Side-chain swaps in a minibinder against a Chloroflexota thioredoxin family protein

The site on this thioredoxin family protein from a Chloroflexota bacterium posed a problem of mixed chemistry. It was built largely from loops, with aromatic and aliphatic side chains lying among charged groups and exposed backbone. A 69-residue minibinder had to cover the greasy parts without stranding polar atoms away from water. All structures and effects here were computed by structure prediction, and none was confirmed by experiment.

Target sequence: MASVPLKVTLLTLHDCHLCDQARGVIGRLGRERPVVVEETAWDSAEGQLLVQRDGIPFAPAVYIDGSFFAYGRISEGALRRRLGKRDGARRWLPWHRLP

Starting binder: DEDEDFFGGLSFEEMAEMMVQALRRSPNVEPQKKFLRKLPRKNVRRMYRELRKRLSGSFVDEFFADILQ

Folding the sequences together gives this model.
Amino acid sequence: MASVPLKVTLLTLHDCHLCDQARGVIGRLGRERPVVVEETAWDSAEGQLLVQRDGIPFAPAVYIDGSFFAYGRISEGALRRRLGKRDGARRWLPWHRLP
Amino acid sequence: DEDEDFFGGLSFEEMAEMMVQALRRSPNVEPQKKFLRKLPRKNVRRMYRELRKRLSGSFVDEFFADILQ
Repeated sequence: MASVPLKVTLLTLHDCHLCDQARGVIGRLGRERPVVVEETAWDSAEGQLLVQRDGIPFAPAVYIDGSFFAYGRISEGALRRRLGKRDGARRWLPWHRLP
Repeated sequence: DEDEDFFGGLSFEEMAEMMVQALRRSPNVEPQKKFLRKLPRKNVRRMYRELRKRLSGSFVDEFFADILQ
């Protein structure tokens, strides 16, 4: 099987409507492709390490395969574009990116 | 269709709510200060007023002391 699940880390707080919006974006992607989601609490030790390392001012934040993607209002279009780059790189390294 | 694209697509009210949640749940608030220092001064002053409605006045005054000169 060539499909590798998309690993999403979602850094969140409770009572956070932007976090709900981000979950909606990720949920829609999960209906189209295999996605593994790990939610990390903003105020956990793990969450605070990310917040301080990446200078995140407020929740939510999204990581793709361990790499910081965005915070705040998560753009579905921007995320889909990032996933297009990911899929190309994983399937054809590096010579296979040239048709 | 995005007439209120402010602070990267957030309204002032959304920003204030998210900032309050972050400030209450962060032992180190330097990320929030760095974010605010990059904003236009009028927006920083508006955020000061919004946060003062929602958090302790003494905390907010101390938090903004090195942001609003």

Every swap was made in the binder, and each trial was built on and compared with the running best.

Trial 1. With F7P and M18Q, predicted affinity was higher. In the binder's first helix, M18 had rested against target L18, F58 and A59. Glutamine still touched the first two and hydrogen-bonded to the backbone of target A59, suggesting that an amide suited this partly polar spot. Binder P7, in the opening loop, only grazed the target, but nearby G8 gained a backbone hydrogen bond with target R73, and binder L10 reached target G72. Either swap could have been responsible, and both entered the running best.

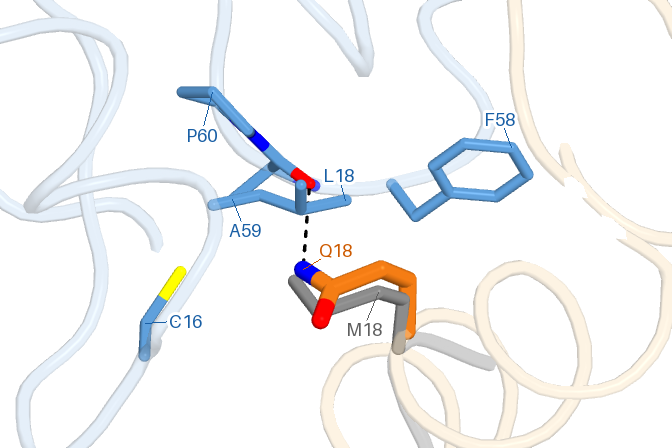
M18Q beside target L18, F58 and A59, with the old side chain gray, the new one orange and target residues blue. These views use one predicted model apiece and draw its polar contacts as dashes; the text goes by what most predictions agree on, which may be fewer bonds.

Trial 2. A22V, Q32I and F35W made the design much less likely to bind, by the model. Binder V22 touched target W42 and F58 as alanine had. In the second helix, isoleucine could not reproduce the hydrogen bond from binder Q32 to the backbone of target P57, although W35 added one to target Y71. Binder M19 also left target F58, and G9 and Q21 lost hydrogen bonds, so the added bulk may have unseated the binder. The swaps were dropped.

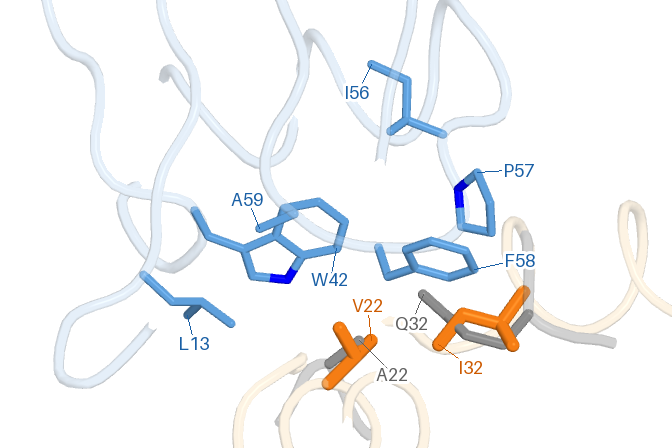
A22V and Q32I near target W42, P57 and F58.

Trial 3. The predicted effect of E14Q, A22V and Q32F was strongly negative. Neutralizing binder E14, in the first helix, removed its salt bridge with target R73. Binder V22 kept target F58 but lost W42, while binder F32 gave up the hydrogen bond to target P57 and made only glancing contact. Any of these losses could have contributed.

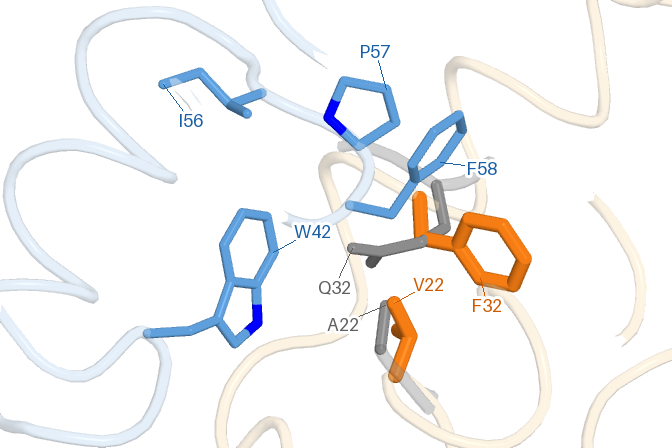
A22V and Q32F with target W42, P57 and F58.

Trial 4. G9P and A22G lowered predicted affinity. Proline, which lacks a backbone NH, ended binder G9's hydrogen bond to target R73, and neighboring G8 lost its bond too. Glycine at binder position 22 removed the methyl group that had sat against target W42 and F58, and may also have loosened the helix.

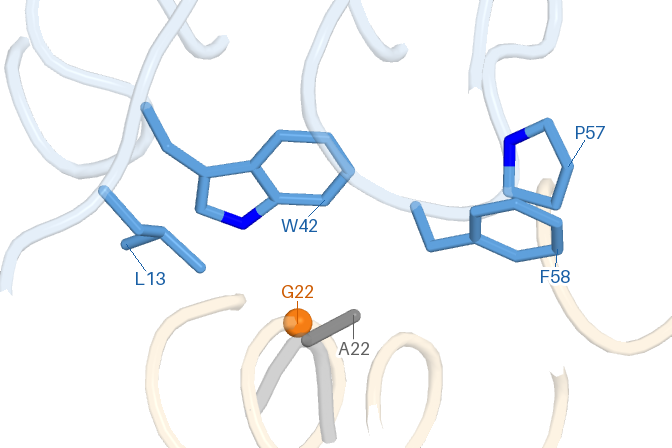
A22G near target L13, W42 and F58.

Trial 5. After Q21Y, N28H and P31M, the design was far less likely to bind, by the model. Binder Y21 kept the hydrogen bond to the backbone of target D15 and added contact with C16. Binder M31 touched target V51, Q52 and G55, as proline had. The visible loss lay between the binder's helices, where N28 had bonded to target Q52 through both backbone and side chain and histidine found no stable partner. That was a plausible cause, though not an isolated one.

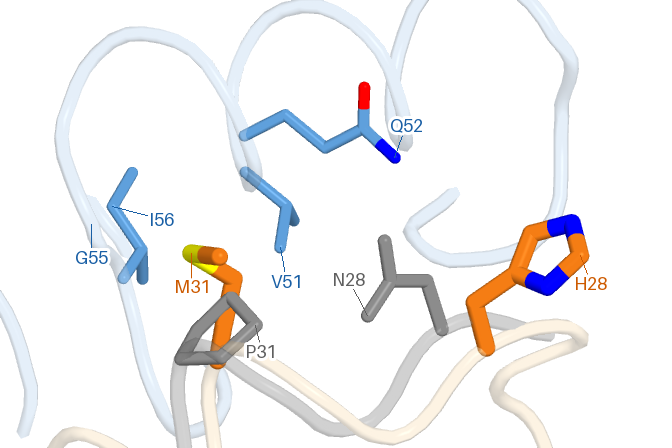
P31M and N28H beside target V51, Q52 and G55.

Trial 6. D5I, Q21L and V29T had a positive predicted effect. Binder position 21, in the first helix, traded its hydrogen bond to the backbone of target D15 for nonpolar contact with C16. Covering the cysteine may have been worth more than a bond that water could also supply. Binder loop positions 5 and 29 had no lasting target contact before or after, but indirect effects could not be excluded. All three swaps joined the running best.

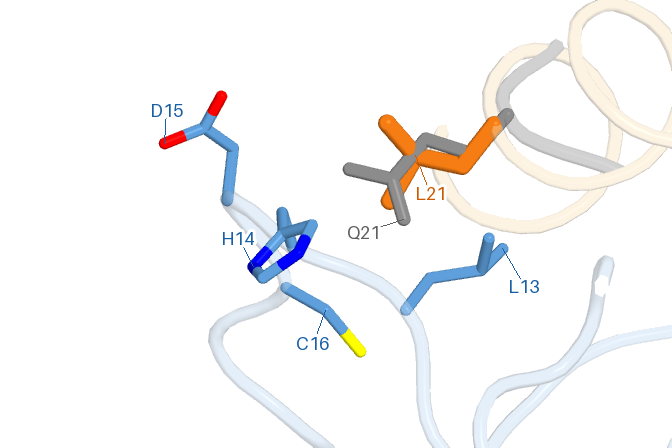
Q21L next to target D15 and C16.

Trial 7. Predicted affinity fell with G8N, L21A and R25A. Binder N8 bonded to the backbone of target Y71 in place of glycine's bond with R73, and binder L10 left target G72. Binder A21 no longer reached target C16. Further along that helix, A25 kept contact with target L13 but lost arginine's salt bridge with D43. The cost could not be divided among these changes.

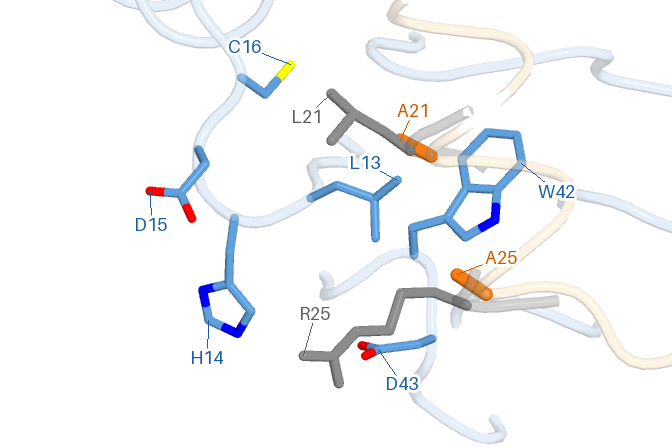
R25A and L21A with target L13, C16 and D43.

Trial 8. P7E, E14I and N28L gave a much lower predicted affinity. Binder E7 made new hydrogen bonds with target Y71. However, binder I14 exchanged the salt bridge with target R73 for contact with target L18, and binder L28 lost hold of target Q52. Binder L10 also slipped off target L18 and R73. The new bonds apparently could not offset losses at both ends of the site.

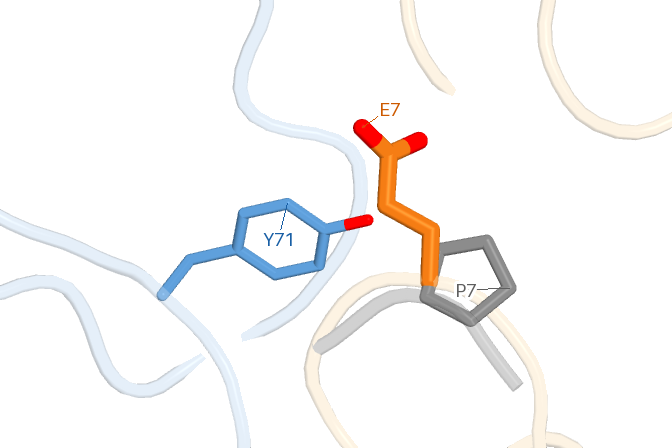
P7E beside target Y71.

Trial 9. By the model, N28L and P31H left the design less likely to bind. Binder L28 still touched target Q52, but without hydrogen bonds. Binder H31 supplied its own bonds to that glutamine while losing proline's contact with target V51. Bonding to target Q52 from a different position thus seemed a poor substitute, though losing a rigid proline near the start of the helix may also have mattered.

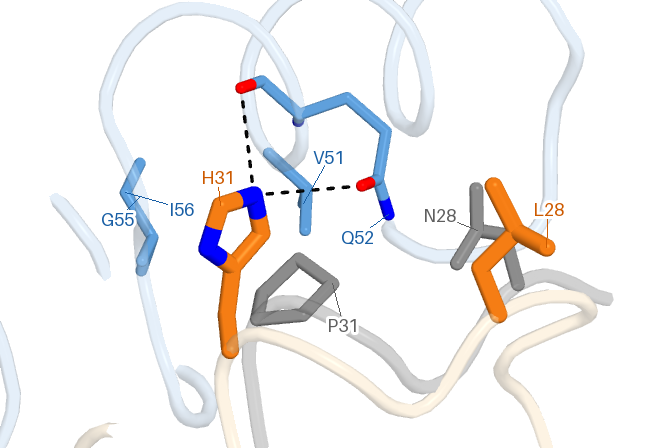
P31H and N28L near target V51, Q52 and G55.

Trial 10. L10V and N28S left predicted affinity essentially unchanged. In the binder's opening loop, the shorter V10 retained target F58 and G72 but not L18 or R73, while binder E14 picked up contact with target L18. Binder S28 preserved only the backbone hydrogen bond to target Q52. Smaller residues of similar character seemed tolerable here, but the running best was kept.

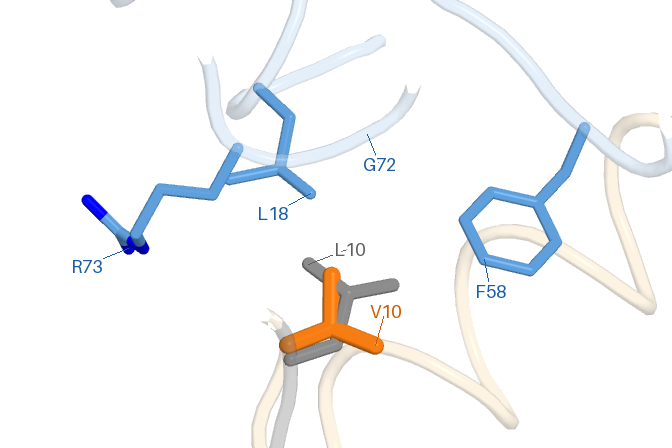
L10V among target L18, F58, G72 and R73.

Trial 11. The predicted effect was negative for Q32M and F35L. Binder M32 lost the hydrogen bond to the backbone of target P57 and merely brushed that residue, whereas binder L35 kept phenylalanine's contacts with target P57 and F58. Binder S26 switched its hydrogen bond from target W42 to Q48, and binder A22 also left that tryptophan. Glutamine may have helped hold these neighbors in register.

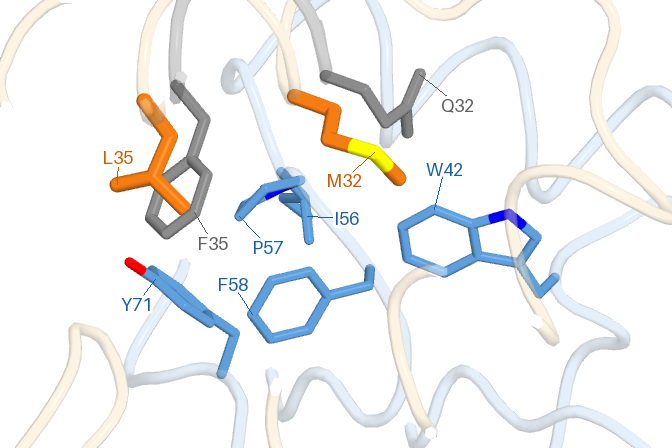
F35L and Q32M with target W42, P57 and F58.

Trial 12. With L21F, A22G and F35H, predicted affinity was far lower. Despite its size, binder F21 missed target C16. Binder G22 lost target W42 and F58, and binder S26 lost its bond to that tryptophan. Since H35 kept the old contacts, the damage probably centered on the binder's first helix.

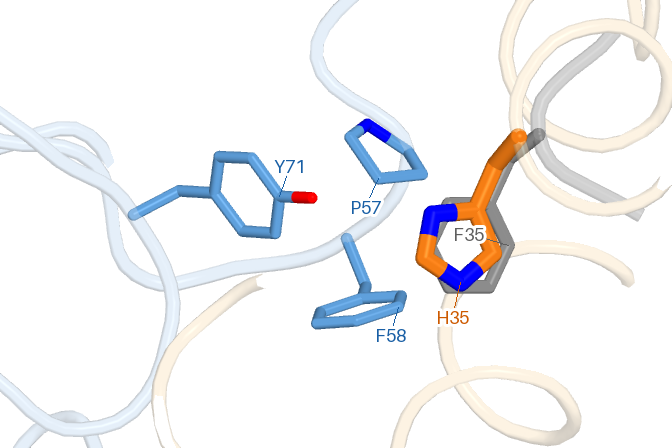
F35H near target P57, F58 and Y71.

Trial 13. R25A and F35A were about neutral in predicted effect. Binder A25 lost the salt bridge with target D43, and binder A35 lost target F58, though they still touched target L13 and P57, respectively. Binder P7 settled against target Y71. Neither large side chain appeared essential, which shifted suspicion in trial 7 toward G8N and L21A. The running best stayed as it was.

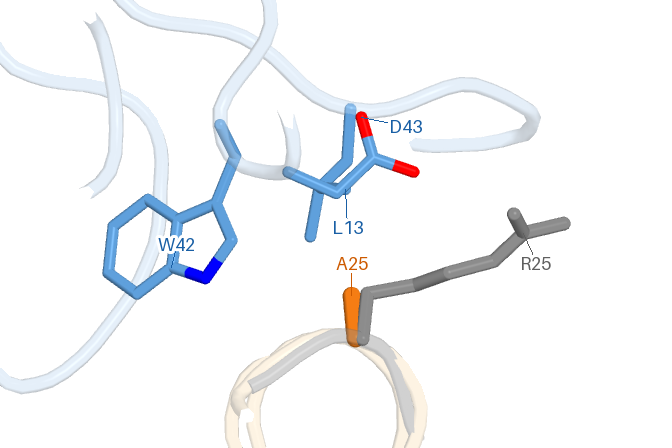
R25A beside target L13, W42 and D43.

Trial 14. L10R, Q18E and A22P made binding much less likely, by the model. Binder R10 lost all of leucine's contacts, perhaps repelled by target R73. Binder E18 lost target F58 and the bond to the backbone of A59; unlike an amide, a carboxylate cannot donate a hydrogen bond. Binder P22 kept alanine's contacts and added target L13, but proline may have distorted the helix.

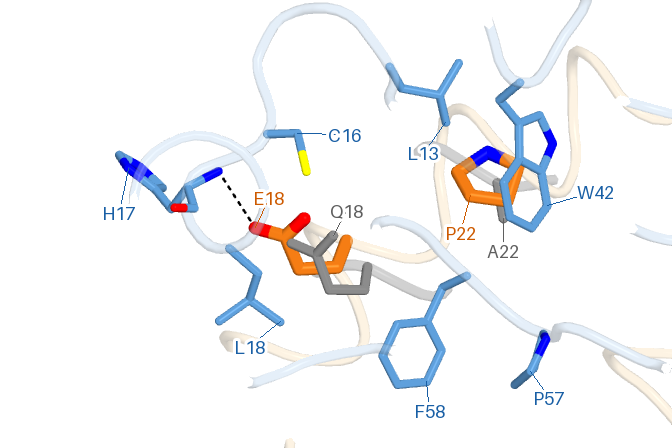
Q18E and A22P near target L18, W42 and F58.

Trial 15. Predicted affinity was lower with G8V, N28Q and F35Q. Binder V8 lost the backbone bond with target R73, and binder L10 left target G72. Binder Q28 kept only the backbone bond to target Q52, while binder Q35 exchanged target F58 for a hydrogen bond to Y71. Similar losses at positions 28 and 35 had been tolerated in trials 10 and 13, making G8V the likeliest cause.

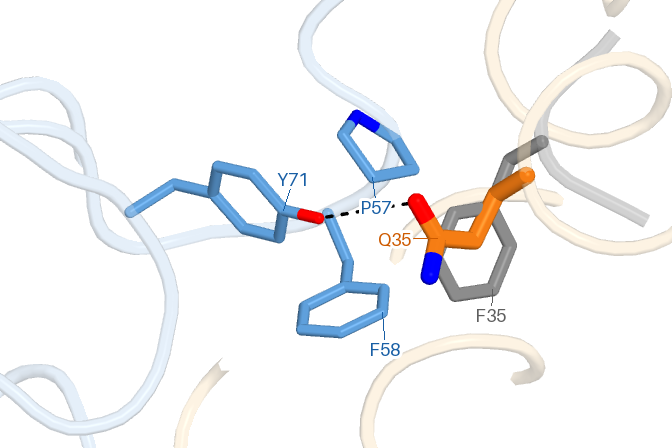
F35Q with target P57, F58 and Y71.

Trial 16. L10Q, L21A and R25K had a large negative predicted effect. Binder Q10 touched only target R73, abandoning the nonpolar target L18 and F58, and binder G8 lost its backbone bond. Binder A21 fell short of target C16. Binder K25 formed no salt bridge with target D43, but that loss had been tolerated in trial 13, so the two leucines probably mattered more.

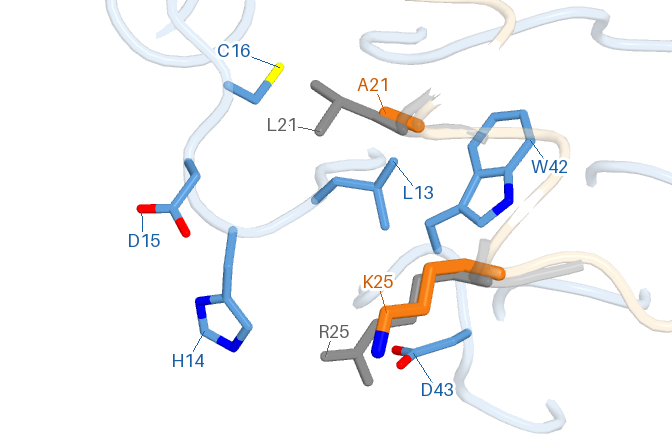
R25K and L21A beside target L13, C16 and D43.

Trial 17. The design was less likely to bind, by the model, with E14D and S26N. Binder D14 preserved the salt bridge with target R73, although binder L10 lost target L18. Just past the first helix, binder N26 failed to reproduce serine's hydrogen bond to target W42. Both swaps conserved polarity, which suggested that side-chain length also counted.

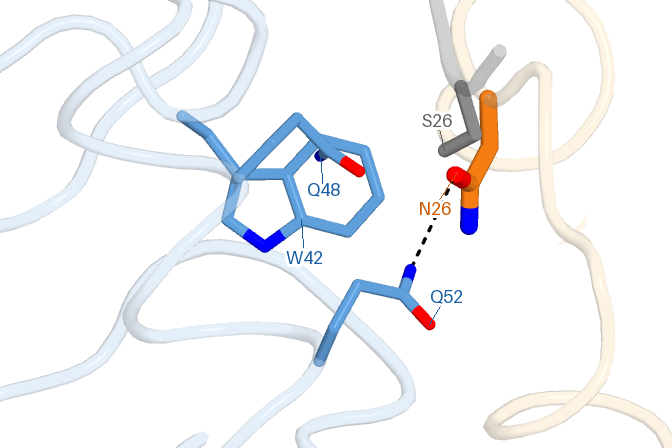
N26, from the S26N swap, among target W42, Q48 and Q52.

Trial 18. G8L and S26H sharply lowered predicted affinity. Binder L8 leaned on target Y71 and lost the backbone bond with R73. Binder H26 bonded to target Q48 instead of W42, and binder P27 lost its contact with that glutamine. Each larger residue found a new partner, seemingly at the expense of its loop's fit.

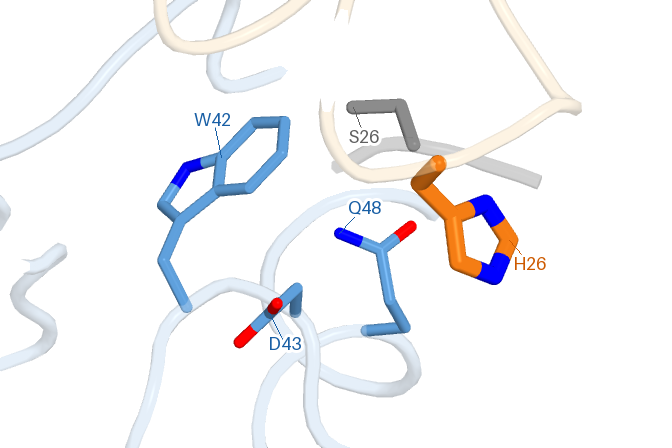
S26H near target W42 and Q48.

Trial 19. For G8K and A22L, the predicted effect was strongly negative. Binder K8 lost the backbone bond with target R73 and placed a like charge near it. Binder L22 added target L13 to alanine's contacts, yet binder R25 drew back from target D43 and binder N28 lost its backbone bond to target Q52. The leucine may have acted as a wedge.

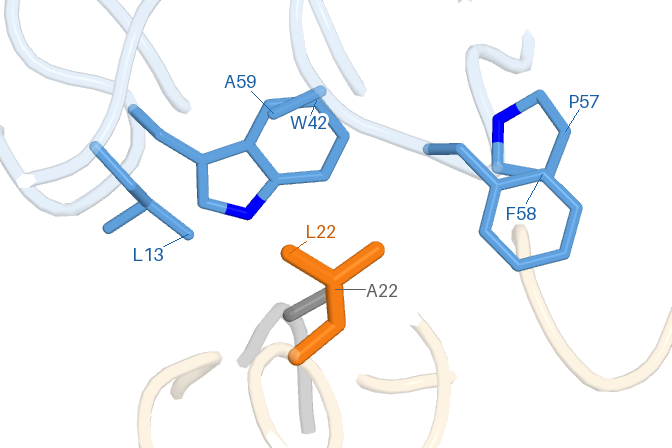
A22L against target L13, W42 and F58.

The best design overall came from trial 6 and carried D5I, F7P, M18Q, Q21L and V29T. Its predicted affinity was far higher than the starting binder's, and its interface was modelled with confidence.

Final binder: DEDEIFPGGLSFEEMAEQMVLALRRSPNTEPQKKFLRKLPRKNVRRMYRELRKRLSGSFVDEFFADILQ

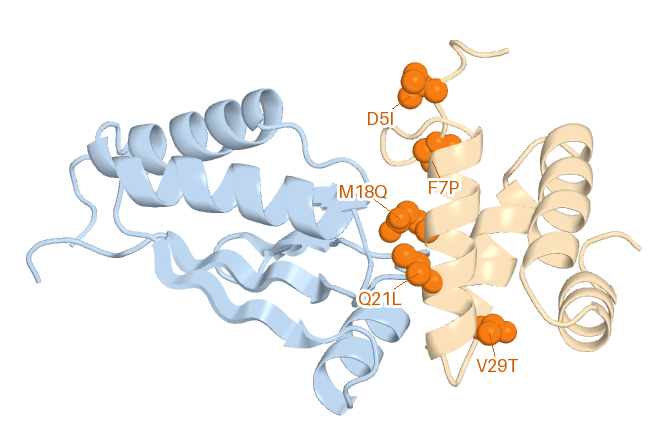
The whole final complex, with the target pale blue, the binder pale orange and side chains that differ from the start as orange spheres.

Since swaps always came in groups, the preferences at single positions remained inferences. The predictions favored nonpolar cover for target F58, supplied by binder L10, M15, M19 and A22, with valine tolerated at position 10. They also favored binder L21 against target C16. Around these, they favored well-placed polar groups: binder Q18 and Q32 for the backbones of target A59 and P57, binder E14 for target R73, and binder S26 for target W42. Binder N28, or serine there, suited target Q52, with binder P31 alongside. Binder R25 and F35 appeared dispensable.

Small residues were favored where the fit looked close. Every trial that replaced binder G8 lost its backbone bond with target R73 and fared worse in the model, and every trial that replaced binder A22, with anything larger or smaller, also fared worse. The predictions argued against polar residues at binder position 10, bulk at 26 or 28, loss of the amide at 32, and new contacts with target Y71 made at the cost of those with R73.